# Reshaping an antibody Fv against a Xenorhabdus bacteriophage protein

An arginine stood out in the binding site on this Xenorhabdus bacteriophage protein: it sat in a loop just ahead of a hydrophobic stretch and paired with an aspartate from each chain of the starting Fv.

Target: MINERLIFTETELSEFNDLMINSFLAQKLNLPLSGNARIWFAGEVDVQLKDGTKFDFNDPNIALPLIVKNKINIDHRESIKVGALASLSGFQHISAVDKAPVRAAMKVLLMMDRIEL

Starting Fv: VH: DVQLQESGPSLVKPSQTLSLTCSVTGDSITSHAWSWIRKFPGNRLEYMGYVLTDRYSDYNPSLKSRISITRDTSKNQYYLDLNSVTTEDTATYYCANFEGQYWGQGTLVTVSA VL: DIVLTQSPATLSVTPGNSVSLSCRASQSVGSNLHWYQQKSHESPRLLIKAASTRMSGIPSRFSGSGSGTDFTLSINSVETEDFGMYFCQQTDSDVMTFGGGTKLEIK

The predicted pose of the binder on its target:
Amino acid sequence: MINERLIFTETELSEFNDLMINSFLAQKLNLPLSGNARIWFAGEVDVQLKDGTKFDFNDPNIALPLIVKNKINIDHRESIKVGALASLSGFQHISAVDKAPVRAAMKVLLMMDRIEL
Amino acid sequence: DVQLQESGPSLVKPSQTLSLTCSVTGDSITSHAWSWIRKFPGNRLEYMGYVLTDRYSDYNPSLKSRISITRDTSKNQYYLDLNSVTTEDTATYYCANFEGQYWGQGTLVTVSA
Amino acid sequence: DIVLTQSPATLSVTPGNSVSLSCRASQSVGSNLHWYQQKSHESPRLLIKAASTRMSGIPSRFSGSGSGTDFTLSINSVETEDFGMYFCQQTDSDVMTFGGGTKLEIK
């Protein structure tokens, strides 16, 4: 099911901190959040799930499966002066630049209609 | 460092729209989600809602038919519009960031004919 | 809506003594319970977030405990500047709610 409130533009995403990114990724994945979606603003950077585990894209064990499963390209070419360009494979207009390559990939996930874990 | 200041009318007539402004200094408005909370006579607090982005706001369902919370990043301000007020909307209105770390002084709004 | 019931409504204490303030939720809120202080003519001040995490700058005599439905704010050795209103807030549900408050006053 597509929830359009969970599809963001690159301009909107440029305002997001890591907590916002983690919170919306967890919602977009329909993860069993501790409490409802609003509790993610009470946390620091990560989001807590009902089983007590944390969701934090800065953890490679969280981020890498998402990147691979959703076929996100990460491009480090010299023409990209700071960080990396992430893009959806086959849909290059769905893309983001960030100084942190993994954050760029997470932003692409938040631009997509749906994502898989 | 971060400071918030409410502004707007102190008296509003029934059926009119209550419009308040929160001016934010010390940080960009894009750094937080921003809330309105009100305190009724008798010390009852009510969370009214918040704005996160130009397109993402969420409201207390009891108010959803008549509330709007918006922001203007160029002025570093965010706003409350509450339509069709009654005397039961008389309260002190506070702006605050979502996490409750920073609060304005509060502004008393009286709804009276 | 999740109802938060604070007790007692008024708590009279002699400075130097310790007190506990209760907040009960009508359903589990996990640890998504926060404590505010509001003194006369001031805005609310966040003391404790997420049941037990003391905010920066809050004196160590304040502590929070509990989870689920039963929460306690403890003030060890109450000082004269501690008198005022105390509110709990839950942020577990879409409709975030406050308790009715406890007034802490000098005995």

All structures and binding outcomes here were computed, not measured. Binder residues carry H: (heavy) or L: (light), target residues have no prefix, and numbering is sequential along each chain.

That arginine, Arg38, met H:Asp58 and L:Asp94, while CDR-H2 lay against Phe16, Met20 and Phe24. Each variant was compared with the reference, the best design up to that point.

## H:Thr30→Arg, H:Tyr56→Asp, L:Lys49→Leu

Predicted binding was far weaker with these swaps. H:Thr30 had rested on Glu15 and H:Tyr56 on Arg5 and Phe24, while L:Lys49 grazed Glu44. No reliable pose emerged, so a penalty for putting charge beside Phe24 was only an inference.

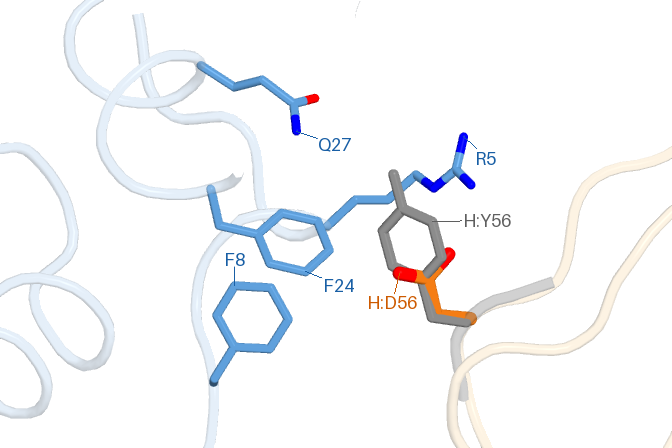
H:Tyr56→Asp is overlaid on the earlier pose near Arg5 and Phe24, with the old side chain gray, the new orange and target residues blue. The close-ups each come from a single predicted structure, whose polar contacts are dashed; only those that persist from model to model count as bonds in the text.

## H:Leu52→Lys, H:Asp58→Asn

This CDR-H2 pair scored far below the reference and could not be placed confidently. Lysine presumably suited Met20 and Phe24 poorly, and neutral asparagine could not keep the Arg38 salt bridge.

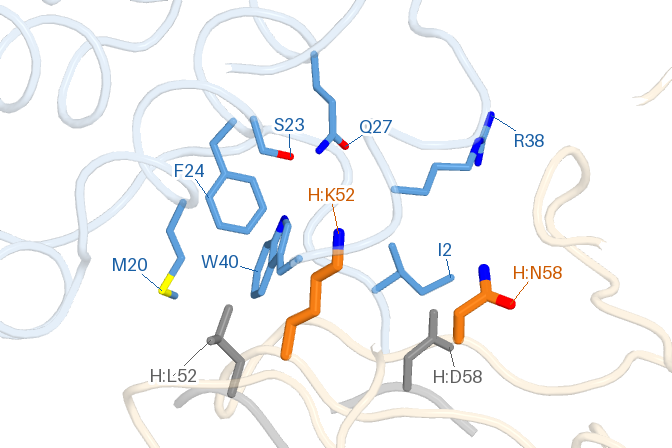
H:Leu52→Lys and H:Asp58→Asn appear with Met20, Phe24 and Arg38.

## H:Glu99→Ser, L:Asp92→Glu

The calculation favored these swaps, and both were kept. In CDR-H3, serine stayed against Phe41 and hydrogen-bonded to the Trp40 backbone. In CDR-L3, where aspartate had only brushed Gly35 and Asn36, the longer glutamate bonded to the Gly35 backbone and paired with Lys50.

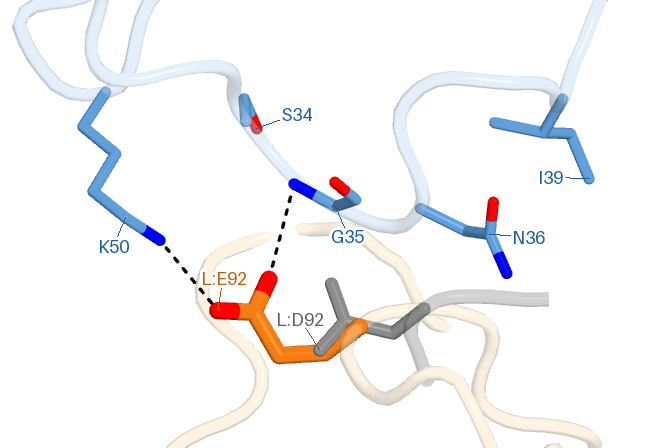
L:Asp92→Glu is shown with Gly35, Asn36 and Lys50.

## H:Ser31→Phe, L:Glu92→Asn

Together, these were predicted to be severely damaging. The small CDR-H1 serine had skimmed Asn17, and L:Glu92 had engaged Gly35 and Lys50. Added bulk or lost charge may have mattered, but the pose was too uncertain to tell.

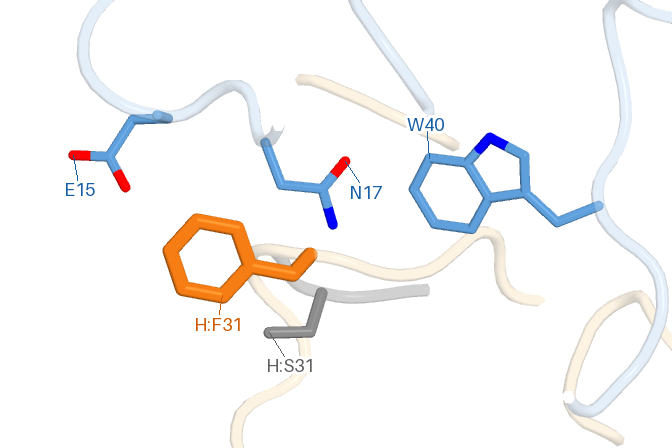
H:Ser31→Phe appears with Glu15, Asn17 and Trp40.

## H:Asp58→Glu, H:Phe98→Asn

The modelled interaction got stronger, making this variant the reference. H:Asn98 traded phenylalanine's packing against Arg38 and Ile39 for a hydrogen bond to the Arg38 backbone, suggesting that an amide suited the loop's edge. H:Glu58 lost the Arg38 salt bridge in this pose, while H:Thr53 gained a bond to Glu12.

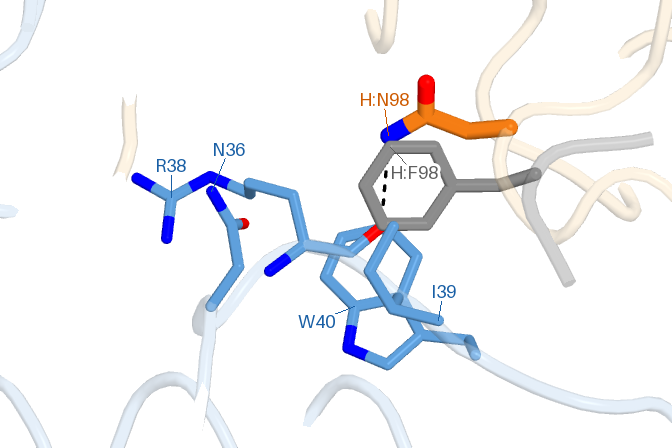
H:Phe98→Asn is drawn with Arg38, Ile39 and Trp40.

## H:Ser99→Glu, L:Glu92→Asp

This double reversion was predicted to be tolerated, scoring about level, and the reference stood. H:Glu99 added packing and a backbone bond at Trp40; L:Asp92 kept the Gly35 and Asn36 bonds but lost Lys50. Gain and loss may have cancelled.

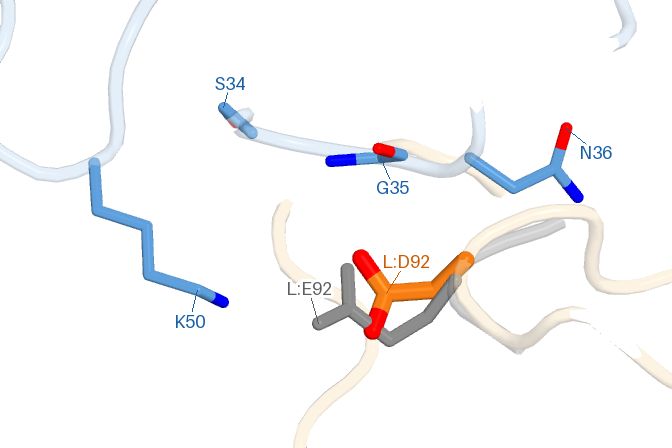
L:Glu92→Asp appears with Gly35, Asn36 and Lys50.

## H:Tyr50→Glu, H:Gln101→Glu

With these glutamates the design scored above the reference and replaced it. H:Glu50 turned a hydrogen bond with Arg38 into a salt bridge. H:Glu101 kept its Phe41 contact and Ala42 backbone bond, and added packing against Ala42. Either could have helped.

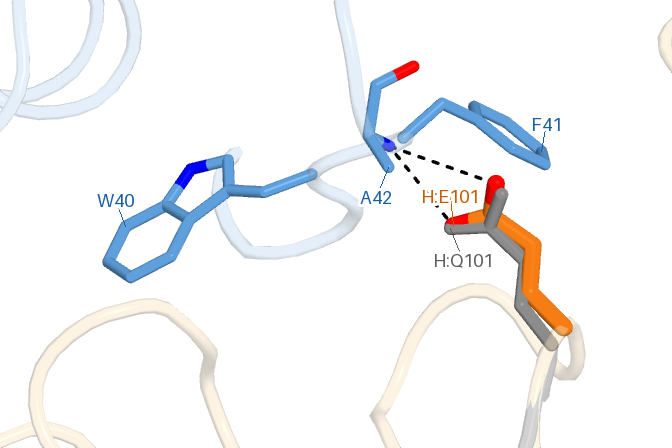
H:Gln101→Glu is shown with Trp40, Phe41 and Ala42.

## H:Thr30→Ser, H:Arg55→Val

This pair was disfavored by the calculation. Serine added a hydrogen bond to Glu15, but valine gave up arginine's salt bridge to Glu12 and its bond to the Ile7 backbone, probably the greater cost.

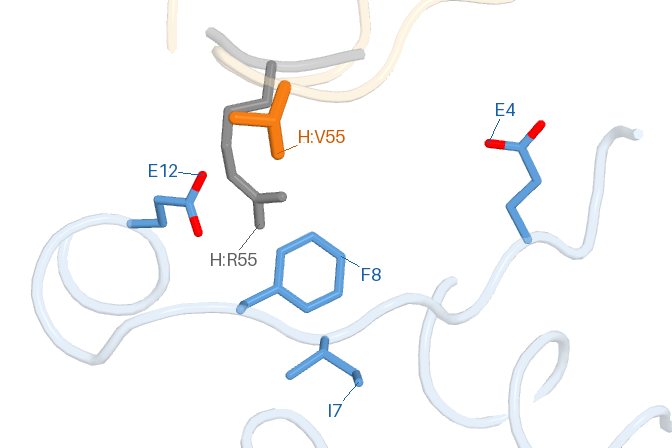
H:Arg55→Val appears with Ile7 and Glu12.

## H:Glu50→Tyr, L:Gly30→Glu, L:Asp94→Trp

Predicted binding was stronger, and all three swaps went forward. Where glycine had made no lasting contact, L:Glu30 reached from CDR-L1 to bond with Ser34 and pair with Lys50. H:Tyr50 and L:Trp94 replaced salt bridges to Arg38 with aromatic packing, the tyrosine also meeting Trp40. Arginine's flat, charged head often lies well against rings, which may have offset the lost acids.

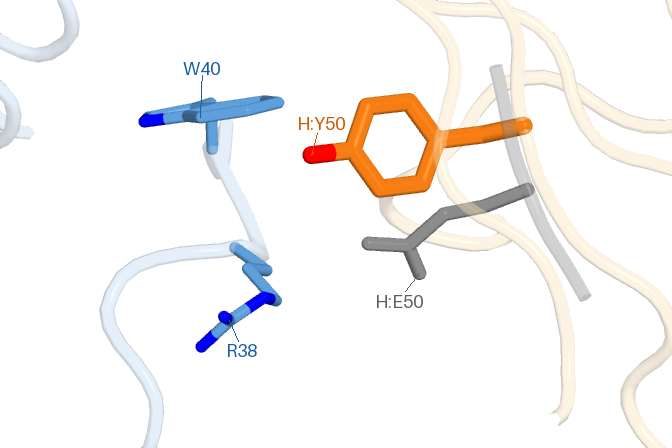
H:Glu50→Tyr is drawn with Arg38 and Trp40.

## H:Arg55→Tyr, L:Thr91→Ile

Here the modelled interaction got weaker. Tyrosine lay against Thr11 and Glu15 in a shifted pose, without the Glu12 salt bridge, again suggesting that this charge pair mattered. L:Ile91 retained Ile39 but lost part of the backbone bonding to Asn36.

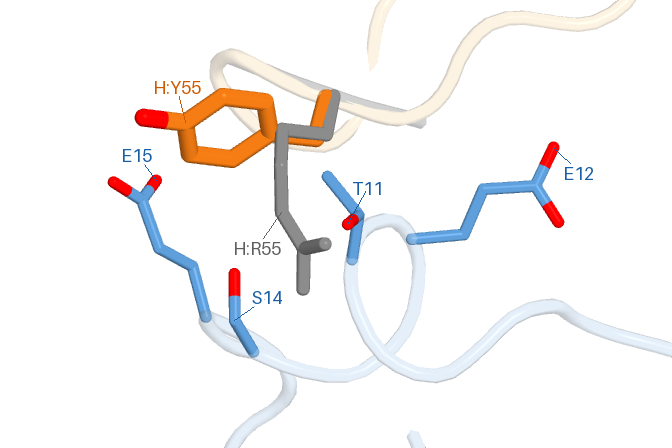
H:Arg55→Tyr appears with Thr11, Glu12 and Glu15, the old binder overlaid on the new pose.

## H:Tyr56→Phe, H:Glu58→Asp

These conservative swaps scored below the reference. Phenylalanine kept Phe8 and Phe24 but exchanged Asn3 and Leu6 for Arg5. H:Glu58 had by now formed a salt bridge with Arg38; the shorter aspartate paired with Arg5 instead, perhaps loosening the hold on the central loop.

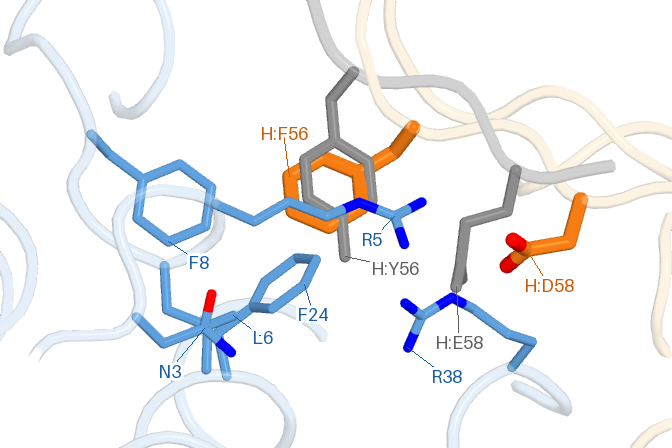
H:Tyr56→Phe and H:Glu58→Asp are shown with Arg5, Phe8, Phe24 and Arg38.

## H:Glu101→Lys, L:Met96→Trp

The calculation strongly disfavored this variant. H:Lys101 lost a faint contact with Phe41 and Ala42. L:Trp96 kept Arg38 and Ile39 and spread onto Asn36, which lost bonds to the backbones of L:Glu92 and L:Ser93. Crowding was plausible, though the charge reversal could also have contributed.

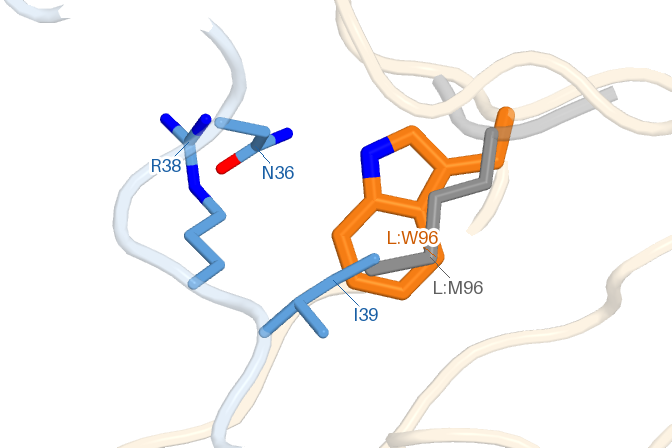
L:Met96→Trp appears with Asn36, Arg38 and Ile39.

## H:Arg55→Met, H:Tyr56→Phe, H:Asn98→Trp

Predicted binding became much weaker. Methionine lost the Glu12 salt bridge, and phenylalanine left Asn3 and Leu6. Tryptophan extended to Ile2 and Asn3 but forfeited asparagine's bonds to the Arg38 and Trp40 backbones. The pose moved, and broader packing apparently could not replace those polar contacts.

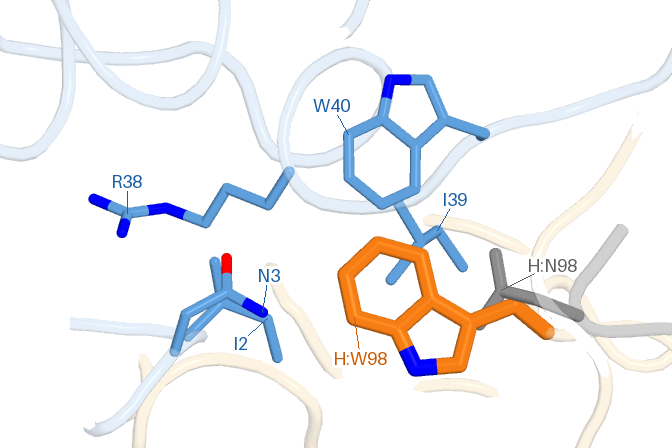
H:Asn98→Trp is drawn with Ile2, Asn3, Arg38 and Trp40.

## H:Tyr56→Gln, L:Lys49→Arg, L:Met96→Tyr

This trio scored about level with the reference and was not adopted. Glutamine still touched Phe8 and Phe24, and bonded to Arg38 and the Arg5 backbone. L:Arg49 preserved the framework contacts with Phe41 and Glu44, while L:Tyr96 left Arg38 and bonded to Asn36. The new bonds may have balanced the loss of the salt bridge between H:Glu58 and Arg38.

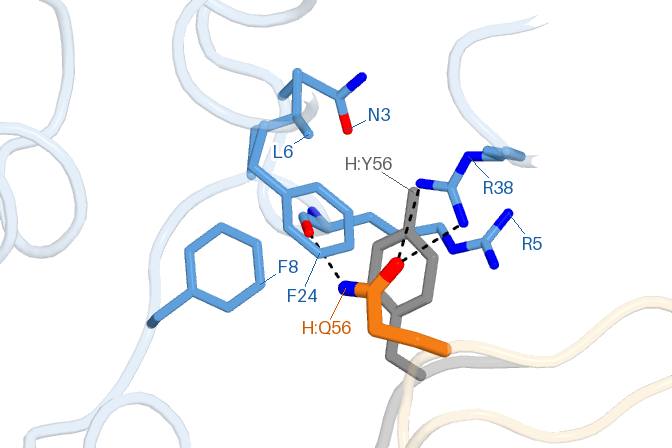
H:Tyr56→Gln appears with Arg5, Phe8, Phe24 and Arg38.

## H:Tyr50→His, H:Ser57→Thr, H:Glu101→Tyr

These swaps were predicted to be highly damaging. Histidine kept Arg38 but lost Trp40, the pose shifted, and H:Thr53 left Glu12. Neither H:Thr57 nor H:Tyr101 held a steady contact, so the contacts only partly explained so large a drop.

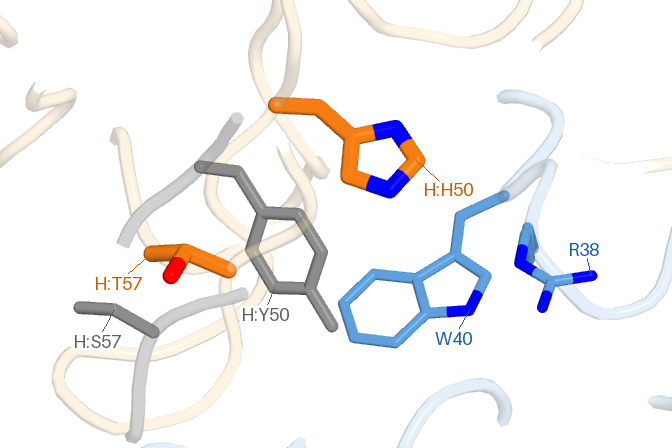
H:Tyr50→His and H:Ser57→Thr are shown with Arg38 and Trp40.

## H:Thr30→Tyr, H:Tyr56→Leu, H:Ser99→Arg

The variant scored far below the reference. H:Tyr30 still met Glu15, H:Leu56 kept Phe8 and Phe24, and H:Arg99 spanned Phe41 and Ala42. Yet the binder moved, possibly to accommodate the added bulk, and H:Tyr50 lost both Arg38 and Trp40.

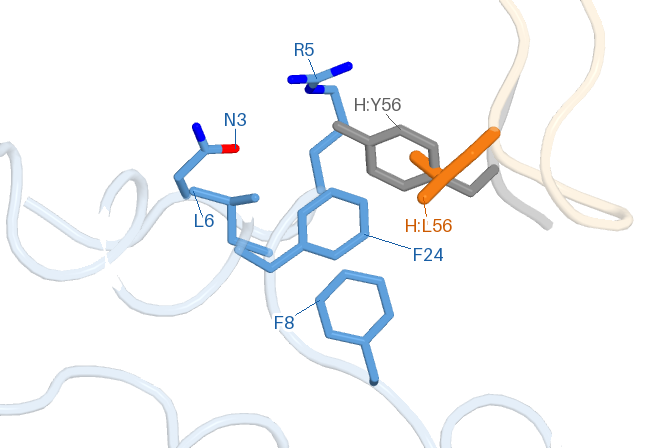
H:Tyr56→Leu appears with Arg5, Phe8 and Phe24.

## H:His32→Asp, L:Asn32→His

The modelled interaction weakened with this pair. L:His32 kept the Ser34 hydrogen bond and added packing on Ser34 and Gly35. H:Asp32, replacing a residue with no stable contact, brought charge near Met20 and Trp40, perhaps explaining why H:Ala33 and H:Tyr50 came off Trp40.

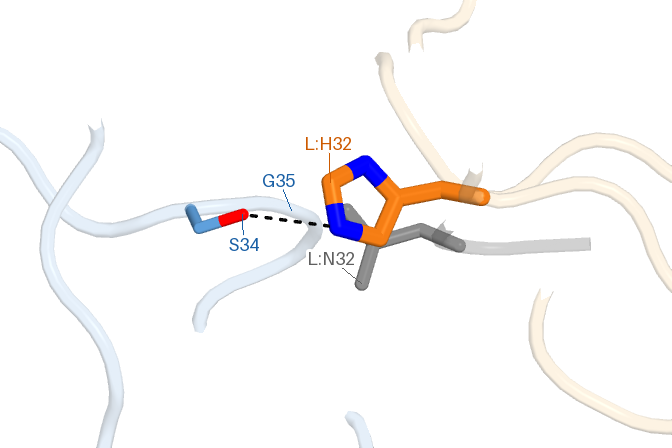
L:Asn32→His is drawn with Ser34 and Gly35.

## L:Glu92→Ser, L:Trp94→Gln

These CDR-L3 swaps were disfavored by the calculation. Serine lost the bonds to Gly35 and Asn36 and the Lys50 salt bridge, while glutamine abandoned Arg38 and only grazed Asn36. Either loss could have accounted for the decline.

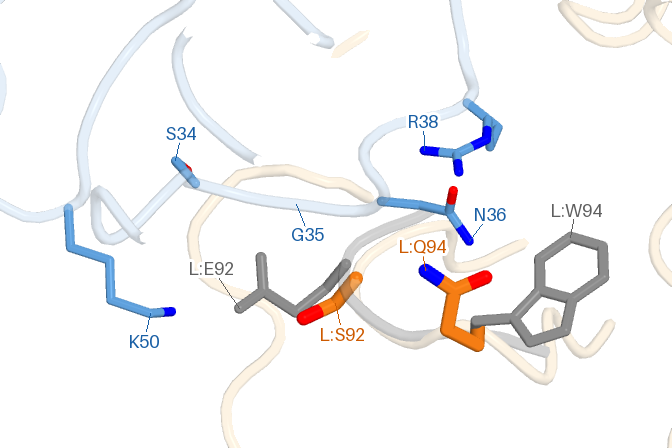
L:Glu92→Ser and L:Trp94→Gln appear with Gly35, Asn36, Arg38 and Lys50.

## The final design and what the predictions favored

The best design was the variant that introduced H:Glu50→Tyr, L:Gly30→Glu and L:Asp94→Trp. Its predicted binding was far stronger than the starting Fv's, with a confidently modelled interface. Its net swaps were H:Asp58→Glu, H:Phe98→Asn, H:Glu99→Ser, H:Gln101→Glu, L:Gly30→Glu, L:Asp92→Glu and L:Asp94→Trp.

Final Fv: VH: DVQLQESGPSLVKPSQTLSLTCSVTGDSITSHAWSWIRKFPGNRLEYMGYVLTDRYSEYNPSLKSRISITRDTSKNQYYLDLNSVTTEDTATYYCANNSGEYWGQGTLVTVSA VL: DIVLTQSPATLSVTPGNSVSLSCRASQSVESNLHWYQQKSHESPRLLIKAASTRMSGIPSRFSGSGSGTDFTLSINSVETEDFGMYFCQQTESWVMTFGGGTKLEIK

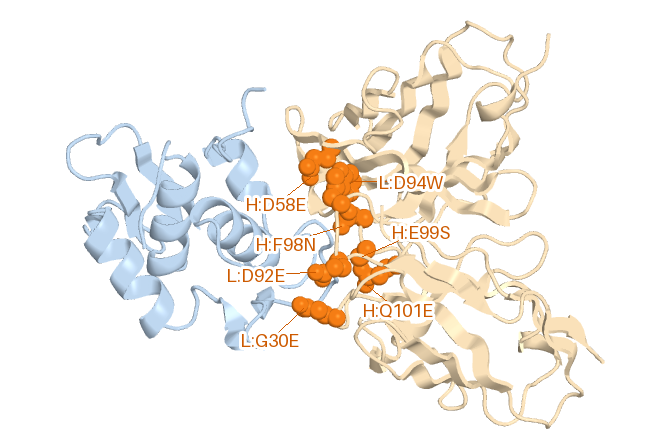
The final complex shows the target pale blue, the binder pale orange and side chains differing from the start as orange spheres.

Because swaps always came in groups, single-position preferences remained inferences. Around Arg38 and Trp40, the predictions favored aromatic packing from H:Tyr50 and L:Trp94, a long acid at H:Glu58, and a compact amide, H:Asn98, bonding to the target backbone. Complementary charges flanked this centre: H:Arg55 with Glu12, H:Arg71 with Glu15, L:Lys49 with Glu44, and L:Glu30 and L:Glu92 with Lys50. H:Leu52 and H:Tyr56 covered the hydrophobic patch around Phe24, although glutamine could replace that tyrosine in one combination.

The predictions disfavored variants that put charge on the hydrophobic patch, neutralized H:Arg55 or L:Glu92, or placed tryptophan at H:98 or L:96.